# Nanobody contacts with a Frankiaceae plasmid stabilization protein

The target was a plasmid stabilization system protein from Frankiaceae, or possibly one domain of it.

Target sequence: MARYTIRWVTYAEQQRDTLPSESRHDLEALLNRLINDPRRQGTYDKRTELWRTVFGYGLLTYSIEDRWVTITVLRATWIG

Its site combined exposed strands, neighboring loops, the C-terminal tail and part of a helix. The binder was a 118-residue nanobody with three variable loops, CDR1 to CDR3.

Starting nanobody: QVQLVEYGGGSVQAGGYLRLSCVASGSVDSIEVAGWYRQAPGKERELVASILSSGRTRYADSVKGRFTISRDNAKNTVYLQMNSLKPEDTAVYYCAAIIAGNSLSLYWGQGTQVTVSS

A model of the two together, with the target as the first chain:
């Protein structure tokens, strides 16, 4: 299995940086799973052609680029 | 698609109680995360309580011991039991949820007014 590199677009980086401490822990656990098997961790949305998954009280939106072995995070929103 | 609708708002005297319901309808497989939020006039929206599918809950300090969030997965419904209500609890209460169905998405309800008079 390929081990993916995670890239953050600026908007998603800003969202990540505002997460409460507990949410950061949940996000780190998810990211460790994503780098190994990003398709197993989330649900593909045909309309947007993006993947989404839950981390604690949050929702991560990401794309997978196999050619570059890269996961791009587009949004990290939370309701907690 | 999915819709969230809040029920149970109204007017009550201080010291009273209300129970809010948030019903998810449409293509709902599971409610992964749900929460209640409130916004008083001139103030920012704030978290009141939230609940995960695991049962883990979180409460704002201002409502701890007075409010209880719960869920009934068979009915796709999330509840907020509000006891010992105070005038400062007056706000529009919103339900929000991350729901799996045709997609995995965040939804907000339109809100229900809670008014607590002294």
């Amino acid at each position: 299995m390929a081990r993916y590199t995670i890239r953050w677009v600026t908007y998603a980086e800003q969202q990540r940086d505002t997460l409460p401490s507990e949410s950061r822990h949940d996000l780190e656990a998810l990211l460790n799973r994503l780098i190994n098997d990003p398709r197993r961790q989330g649900t593909y949305d045909k309309r947007t052609e993006l993947w989404r998954t839950v981390f604690g009280y949050g929702l991560l939106t990401y794309s997978i680029e196999d050619r570059w072995v890269t996961i791009t995070v587009l949004r990290a929103t939370w309701i907690g | 698609q999915v819709q969230l609708v809040e029920y149970g708002g109204g007017s009550v005297q201080a010291g009273g109680y209300l129970r809010l319901s948030c019903v998810a309808s449409g293509s709902v497989d599971s409610i992964e995360v749900a929460g209640w939020y409130r916004q008083a006039p001139g103030k920012e929206r704030e978290l009141v309580a939230s609940i995960l599918s695991s049962g883990r809950t979180r409460y704002a300090d201002s409502v701890k011991g007075r409010f209880t969030i719960s869920r009934d997965n068979a009915k796709n419904t999330v509840y907020l039991q509000m006891n010992s209500l105070k005038p400062e609890d007056t706000a529009v209460y919103y339900c929000a949820a991350i729901i799996a169905g045709n997609s995995l998405s965040l939804y907000w309800g339109q809100g229900t007014q809670v008014t607590v008079s002294s």

All structures and binding changes described here were predicted by computation, and none was observed in an experiment. Residues were numbered sequentially along each chain, without an antibody numbering scheme. Each round changed the nanobody and was compared with the reference, the best design up to that point.

## CDR2 at the target's Gly56–Tyr57 loop

Round 1 changed Leu52 to Tyr in CDR2, where the leucine lay against target Gly56 and Tyr57. Computed binding went down. The tyrosine reached the same residues, so its larger ring apparently added bulk without finding a new partner.

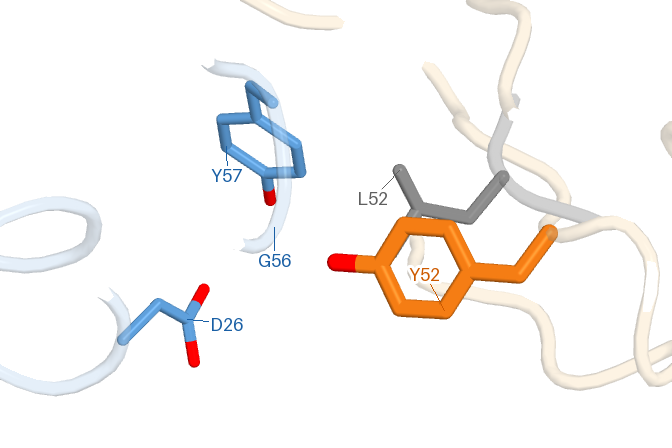
Leu52 to Tyr near target Asp26, Gly56 and Tyr57, with the old side chain in gray, the new one in orange and target residues in blue. In every panel, a dashed line is a polar contact in that particular model; only those that persist from model to model count as bonds in the text.

Round 2 combined Leu52 to Val with Arg56 to Met. Besides the leucine's loop contacts, this involved the arginine's salt bridge with target Glu22 and its backbone hydrogen bond to target Tyr57. Predicted binding was inferior by the score. The pose shifted, placing Val52 on target Val54 and leaving Met56 without a stable partner. Binder Glu32 gained a salt bridge with target Arg52, while Leu104 lost its backbone hydrogen bond to that residue. Loosening CDR2 may have let the nanobody slide, though neither change was tested alone.

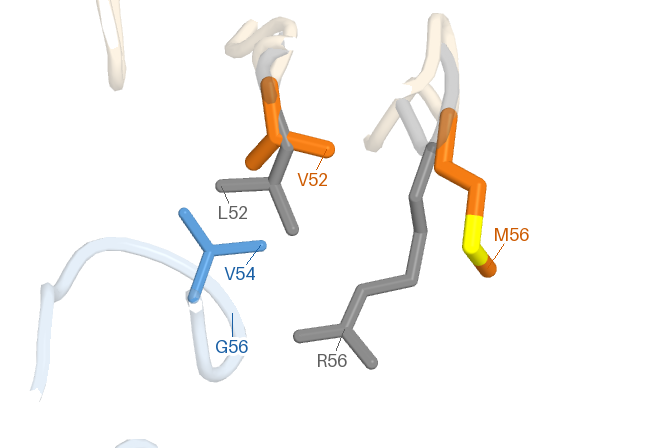
Leu52 to Val and Arg56 to Met near target Val54 and Gly56, with the old binder superimposed on the new pose.

## CDR3 and CDR1 at the target's strands and tail

Round 3 changed Ile98 to Leu, at a CDR3 position resting on target Gly58, Leu59 and Ile79. Computed binding fell, and the variant could not be placed with confidence. The two side chains are equally large but branch differently, which suggested that shape mattered here.

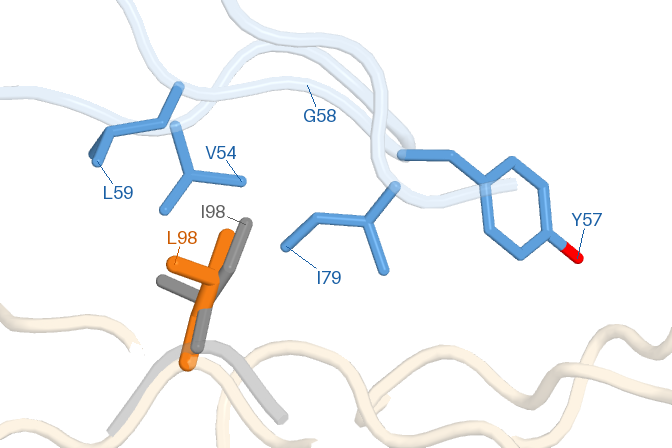
Ile98 to Leu among target Val54, Tyr57, Gly58, Leu59 and Ile79.

In round 4, the change was Ala100 to Lys in CDR3. The alanine had no consistent contact with the target. Computed binding went up, and this variant became the reference. The lysine only grazed target Thr43, too little contact to explain the gain.

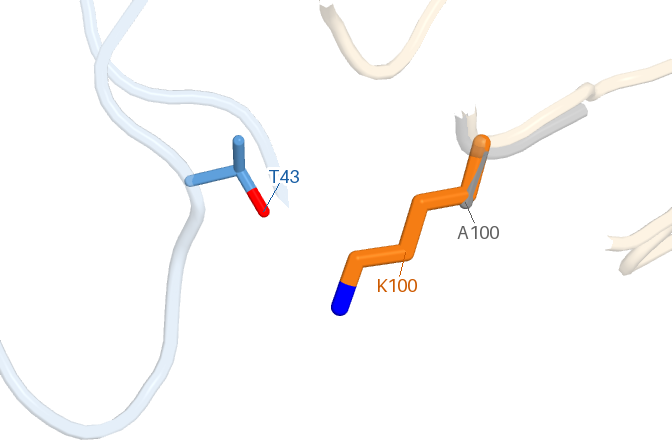
Ala100 to Lys beside target Thr43.

Round 5 changed Ala34 to Val in CDR1, where the alanine brushed target Ile79. Predicted binding was essentially level, and the reference was retained. The valine held no lasting contact, so the added carbons seemed to contribute little.

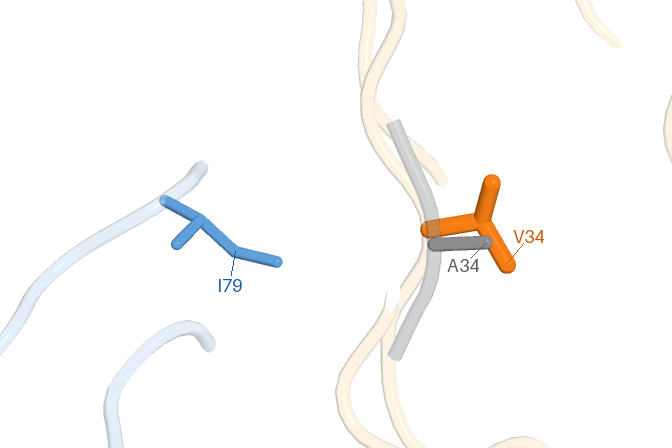
Ala34 to Val near target Ile79.

Round 6 tested Leu106 to Tyr, replacing a CDR3 side chain that sat against target Ile79. By the score, predicted binding was inferior. The tyrosine made only glancing contact with target Leu59. Binder Tyr37 lost its hydrogen bond to the target Ile79 backbone, and Arg56 lost its links to target Glu22 and Tyr57. The hydroxyl-bearing ring may have fitted this largely nonpolar patch poorly.

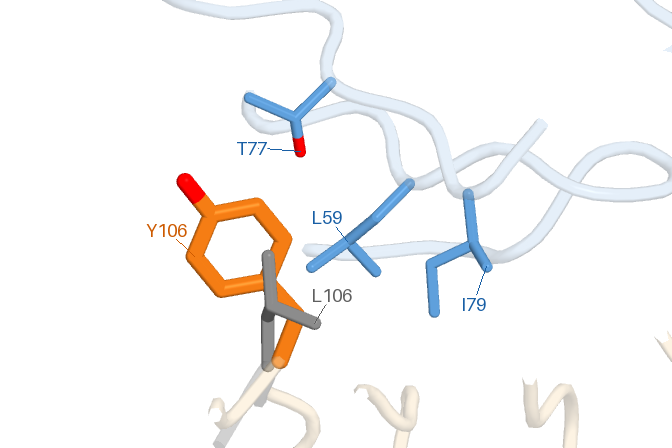
Leu106 to Tyr near target Leu59, Thr77 and Ile79.

Round 7 changed Leu106 to Phe, again starting from the leucine's contact with target Ile79. Computed binding rose, and Phe106 joined Lys100 in the reference. The ring spread across target Thr77, Trp78 and Ile79. The gain came despite the loss of binder Tyr37's hydrogen bond to the target Ile79 backbone, and of Arg56's backbone hydrogen bond to target Tyr57 and a salt bridge it had made with target Asp26. Broader nonpolar packing probably compensated. Since tyrosine differs only by its hydroxyl, that group was the likely obstacle in round 6.

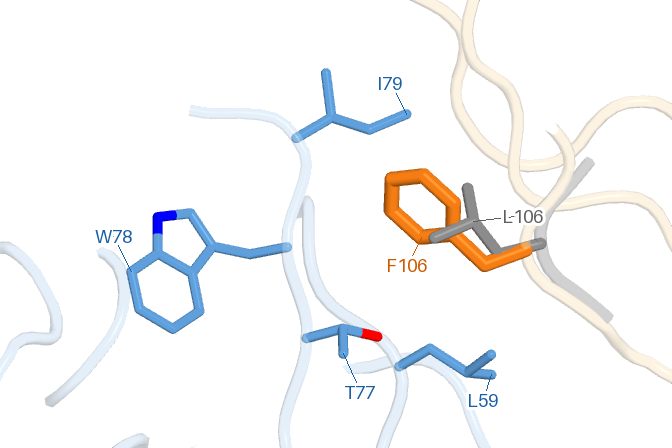
Leu106 to Phe near target Leu59, Thr77, Trp78 and Ile79.

Round 8 tried Ile98 to Leu in this new background, where the isoleucine contacted target Gly58 and Leu59. Computed binding went down sharply, and no reliable pose emerged. The repeated loss strengthened the inference that this position needed isoleucine's branching close to the backbone.

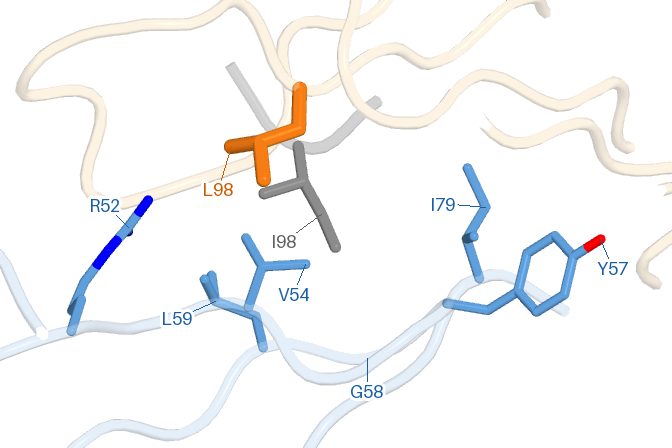
Ile98 to Leu near target Arg52, Val54, Tyr57, Gly58, Leu59 and Ile79.

Round 9 paired Leu104 to Pro with Phe106 to Leu. Leu104 in CDR3 covered target Arg52, Thr53, Val54 and Leu59, while Phe106 covered target Thr77 to Ile79. The pair was inferior by the computed binding score. Proline formed a backbone hydrogen bond to target Arg52 but no longer reached Thr53 or Val54. Leu106 retained only target Ile79, which binder Ile98 now also touched. Both changed positions covered less surface, and undoing the round 7 change probably accounted for some of the loss.

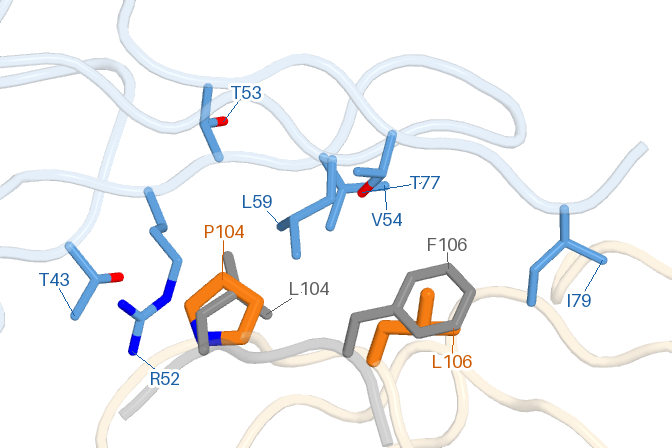
Leu104 to Pro and Phe106 to Leu near target Arg52, Thr53, Val54, Leu59, Thr77 and Ile79.

Round 10 introduced Ile98 to Ser and Leu104 to Ser. Together, the original side chains covered target Arg52 to Val54, Gly58 and Leu59. Predicted binding dropped steeply, and the nanobody's placement became uncertain. Small polar serines presumably left this surface poorly covered, although their separate effects were unknown.

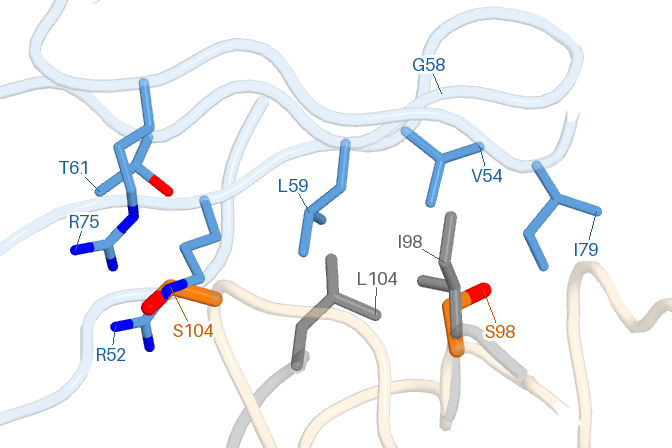
Ile98 to Ser and Leu104 to Ser, overlaid on the reference pose, near target Arg52, Val54, Gly58, Leu59 and Ile79.

In round 11, Leu52 to Met accompanied Leu104 to Asp. Leu52 had touched target Tyr57, and Leu104 the strand patch around target Val54 and Leu59. Computed binding was far inferior, with no dependable pose. Burying a carboxylate against nonpolar side chains is costly, even with target Arg52 nearby. That made the aspartate a plausible cause, but the methionine could not be excluded.

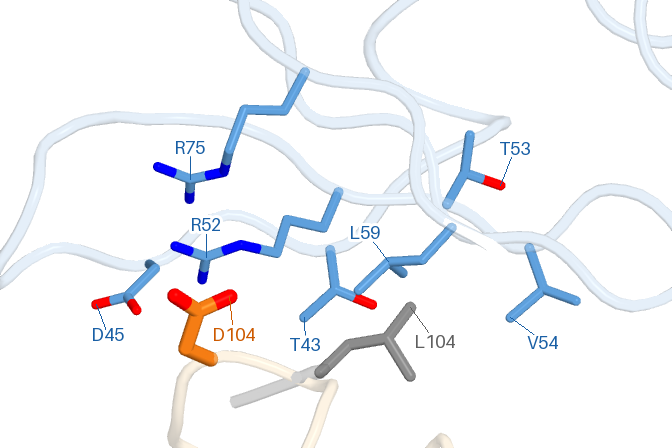
Leu104 to Asp, overlaid on the reference pose, near target Asp45, Arg52, Thr53, Val54 and Leu59.

Round 12 changed Ala97 to Leu and Leu104 to Trp, both in CDR3. The alanine skimmed target Ile79, and the leucine occupied its strand patch. A large decrease in computed binding followed. Trp104 kept the leucine's partners and added packing and a backbone hydrogen bond with target Thr43, while Leu97 remained marginal. At the target's tail, binder Ala96 and Ile98 gained contact with Ile79, but Tyr37 lost its packing there and Phe106 left Trp78. Extra bulk at either position may have disturbed the fit, despite the new contacts.

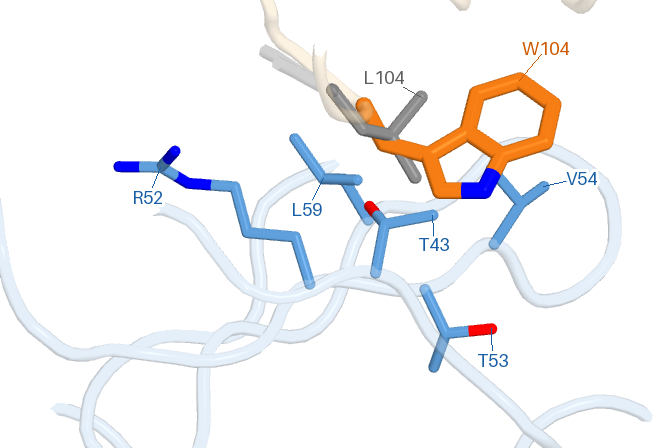
Leu104 to Trp near target Thr43, Arg52, Thr53, Val54 and Leu59.

## The surface around target Tyr57 and Val54

Round 13 changed Leu52 to Asn, where the leucine leaned on target Tyr57. Computed binding stayed about the same, and the reference kept its leucine. Asparagine preserved the contact, and binder Arg56 regained its backbone hydrogen bond to target Tyr57. Taken with round 1, this suggested that size mattered more than polarity at position 52.

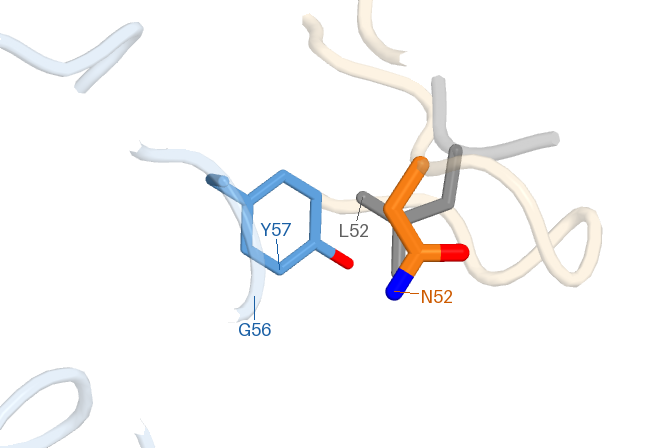
Leu52 to Asn beside target Gly56 and Tyr57.

Round 14 examined Ser50 to Val, at another CDR2 position adjoining target Tyr57. Predicted binding went down substantially. Valine still met the tyrosine, and binder Tyr37 recovered its hydrogen bond to the target Ile79 backbone, so the contacts did not explain the decline. The space may have been too tight for a branched side chain, or the serine hydroxyl may have been useful.

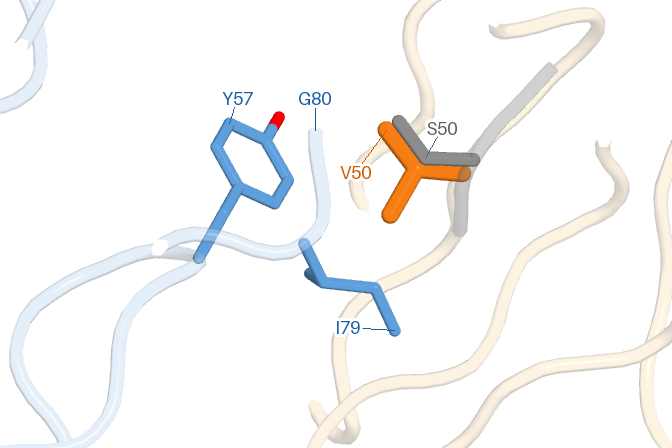
Ser50 to Val near target Tyr57, Ile79 and Gly80.

Round 15 combined Glu32 to Lys in CDR1 with Ala96 to Asp in CDR3. The glutamate lay on target Val54, and the alanine lightly touched target Ile79. The score placed predicted binding far below the reference. Both new residues kept the same contacts, leaving the cause unclear. A positive charge near target Arg52, or a negative one near nonpolar target Ile79, could have been responsible.

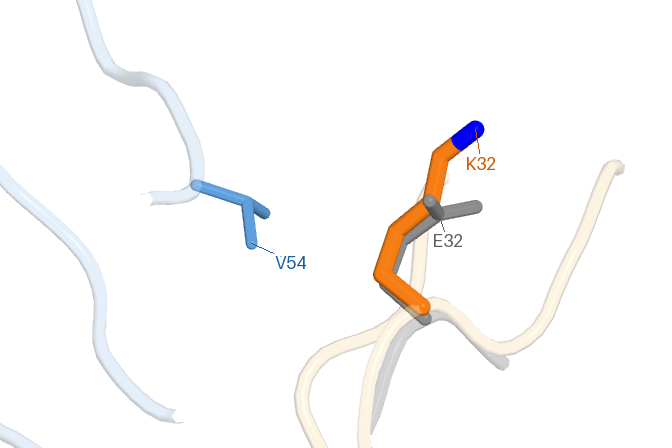
Glu32 to Lys beside target Val54.

Round 16 made the changes Ile51 to Arg in CDR2 and Ile98 to Met. Ile51 had only slight contact with target Tyr57, whereas Ile98 rested on target Gly58 and Leu59. Computed binding fell markedly. Arg51 stayed peripheral, and Met98 extended to target Val54. Among other rearrangements, binder Tyr37 switched its hydrogen bond from the backbone of target Gly80 to that of Ile79, and Phe106 lost target Trp78. The result fitted a preference for isoleucine at 98, but placing a charge at the usually inward-facing position 51 could also have contributed.

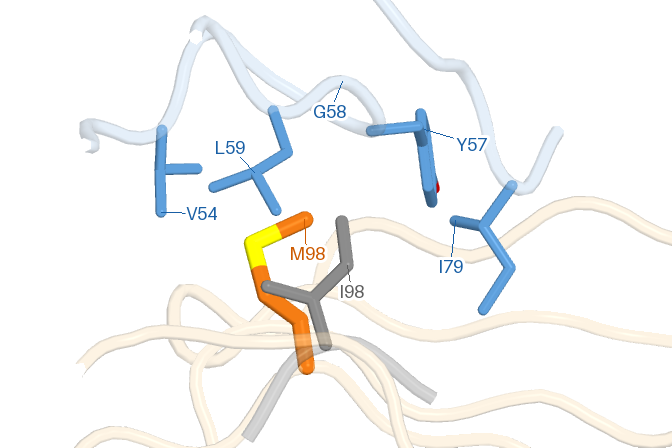
Ile98 to Met near target Val54, Tyr57, Gly58, Leu59 and Ile79.

Round 17 changed Val33 to Asn in CDR1 and Arg58 to Glu in CDR2. The valine bridged target Tyr57 and Ile79, while the arginine lay along target Tyr57 and formed a salt bridge with target Glu22. Predicted binding was much inferior by the score, and the pose could not be established. Lost nonpolar packing and repulsion between the two glutamates were both plausible causes.

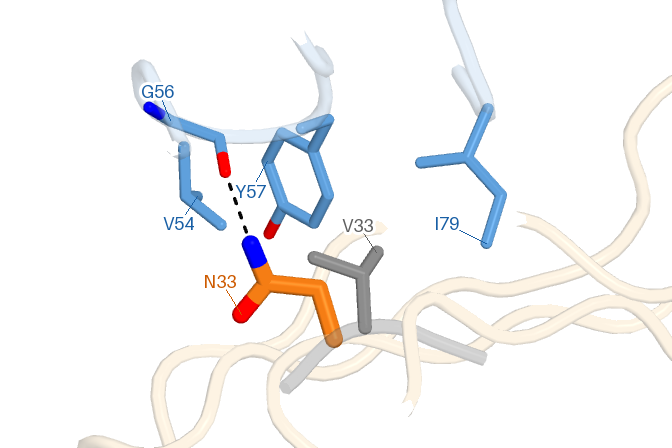
Val33 to Asn near target Val54, Gly56, Tyr57 and Ile79.

## CDR3 beside target Asp45 and Arg52

Round 18 combined Ser103 to Ile with Ser105 to Tyr. Ser103 contacted target Asp45, and Ser105 just reached target Arg52 and Leu59. Computed binding went up, and both changes entered the reference. Ile103 kept the contact with target Asp45, Tyr105 settled against target Arg52, and the intervening Leu104 regained its backbone hydrogen bond to that arginine. Aromatic rings often stack favorably on arginine, and isoleucine may have steadied an extended backbone, but the gain could not be assigned to either change alone.

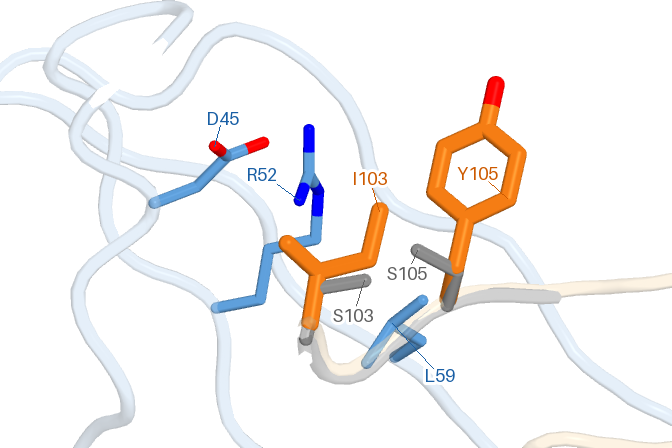
Ser103 to Ile and Ser105 to Tyr near target Asp45, Arg52 and Leu59.

## The resulting interface

The round 18 design was the best overall, carrying Ala100 to Lys, Ser103 to Ile, Ser105 to Tyr and Leu106 to Phe. Its computed binding was far superior to that of the starting nanobody, and its interface was predicted with confidence.

Final nanobody: QVQLVEYGGGSVQAGGYLRLSCVASGSVDSIEVAGWYRQAPGKERELVASILSSGRTRYADSVKGRFTISRDNAKNTVYLQMNSLKPEDTAVYYCAAIIKGNILYFYWGQGTQVTVSS

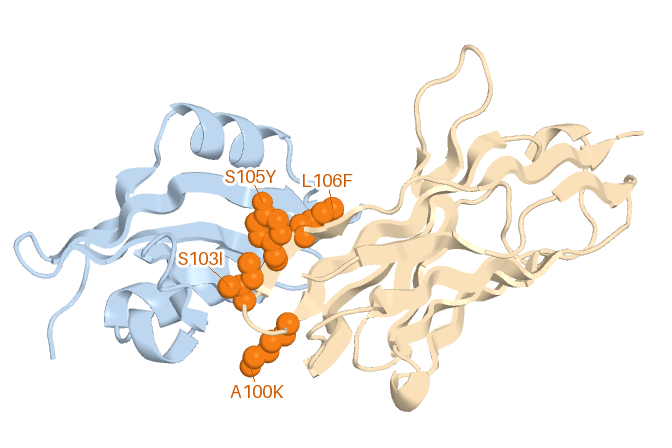
The whole final complex, with the target in pale blue, the binder in pale orange and side chains that differ from the start as orange spheres.

## What the predictions favored

The predictions favored closely fitted nonpolar side chains in CDR3: Ile98 on target Gly58 and Leu59, Leu104 on target Arg52 to Val54 and Leu59, and Phe106 on target Thr77 to Ile79. Beside these, the Ile103 and Tyr105 pair suited target Asp45 and Arg52, and Lys100 helped for reasons that remained unclear.

Around target Tyr57, the favored arrangement had a small Ser50, a medium-sized residue at 52, nonpolar Val33, and Arg58 paired with target Glu22. Binder Glu32 rested on target Val54, while framework Tyr37 and Leu47 held the target's tail.

The clearest changes to avoid were leucine at 98, valine at 50, and tyrosine at 52 or 106. Polar, charged, proline or bulky replacements at 104, and charge reversals at 32 or 58, were also disfavored, though only ever tested alongside another change. Throughout, added contacts alone did not ensure higher predicted binding, which appeared to depend on the shape and polarity of each side chain.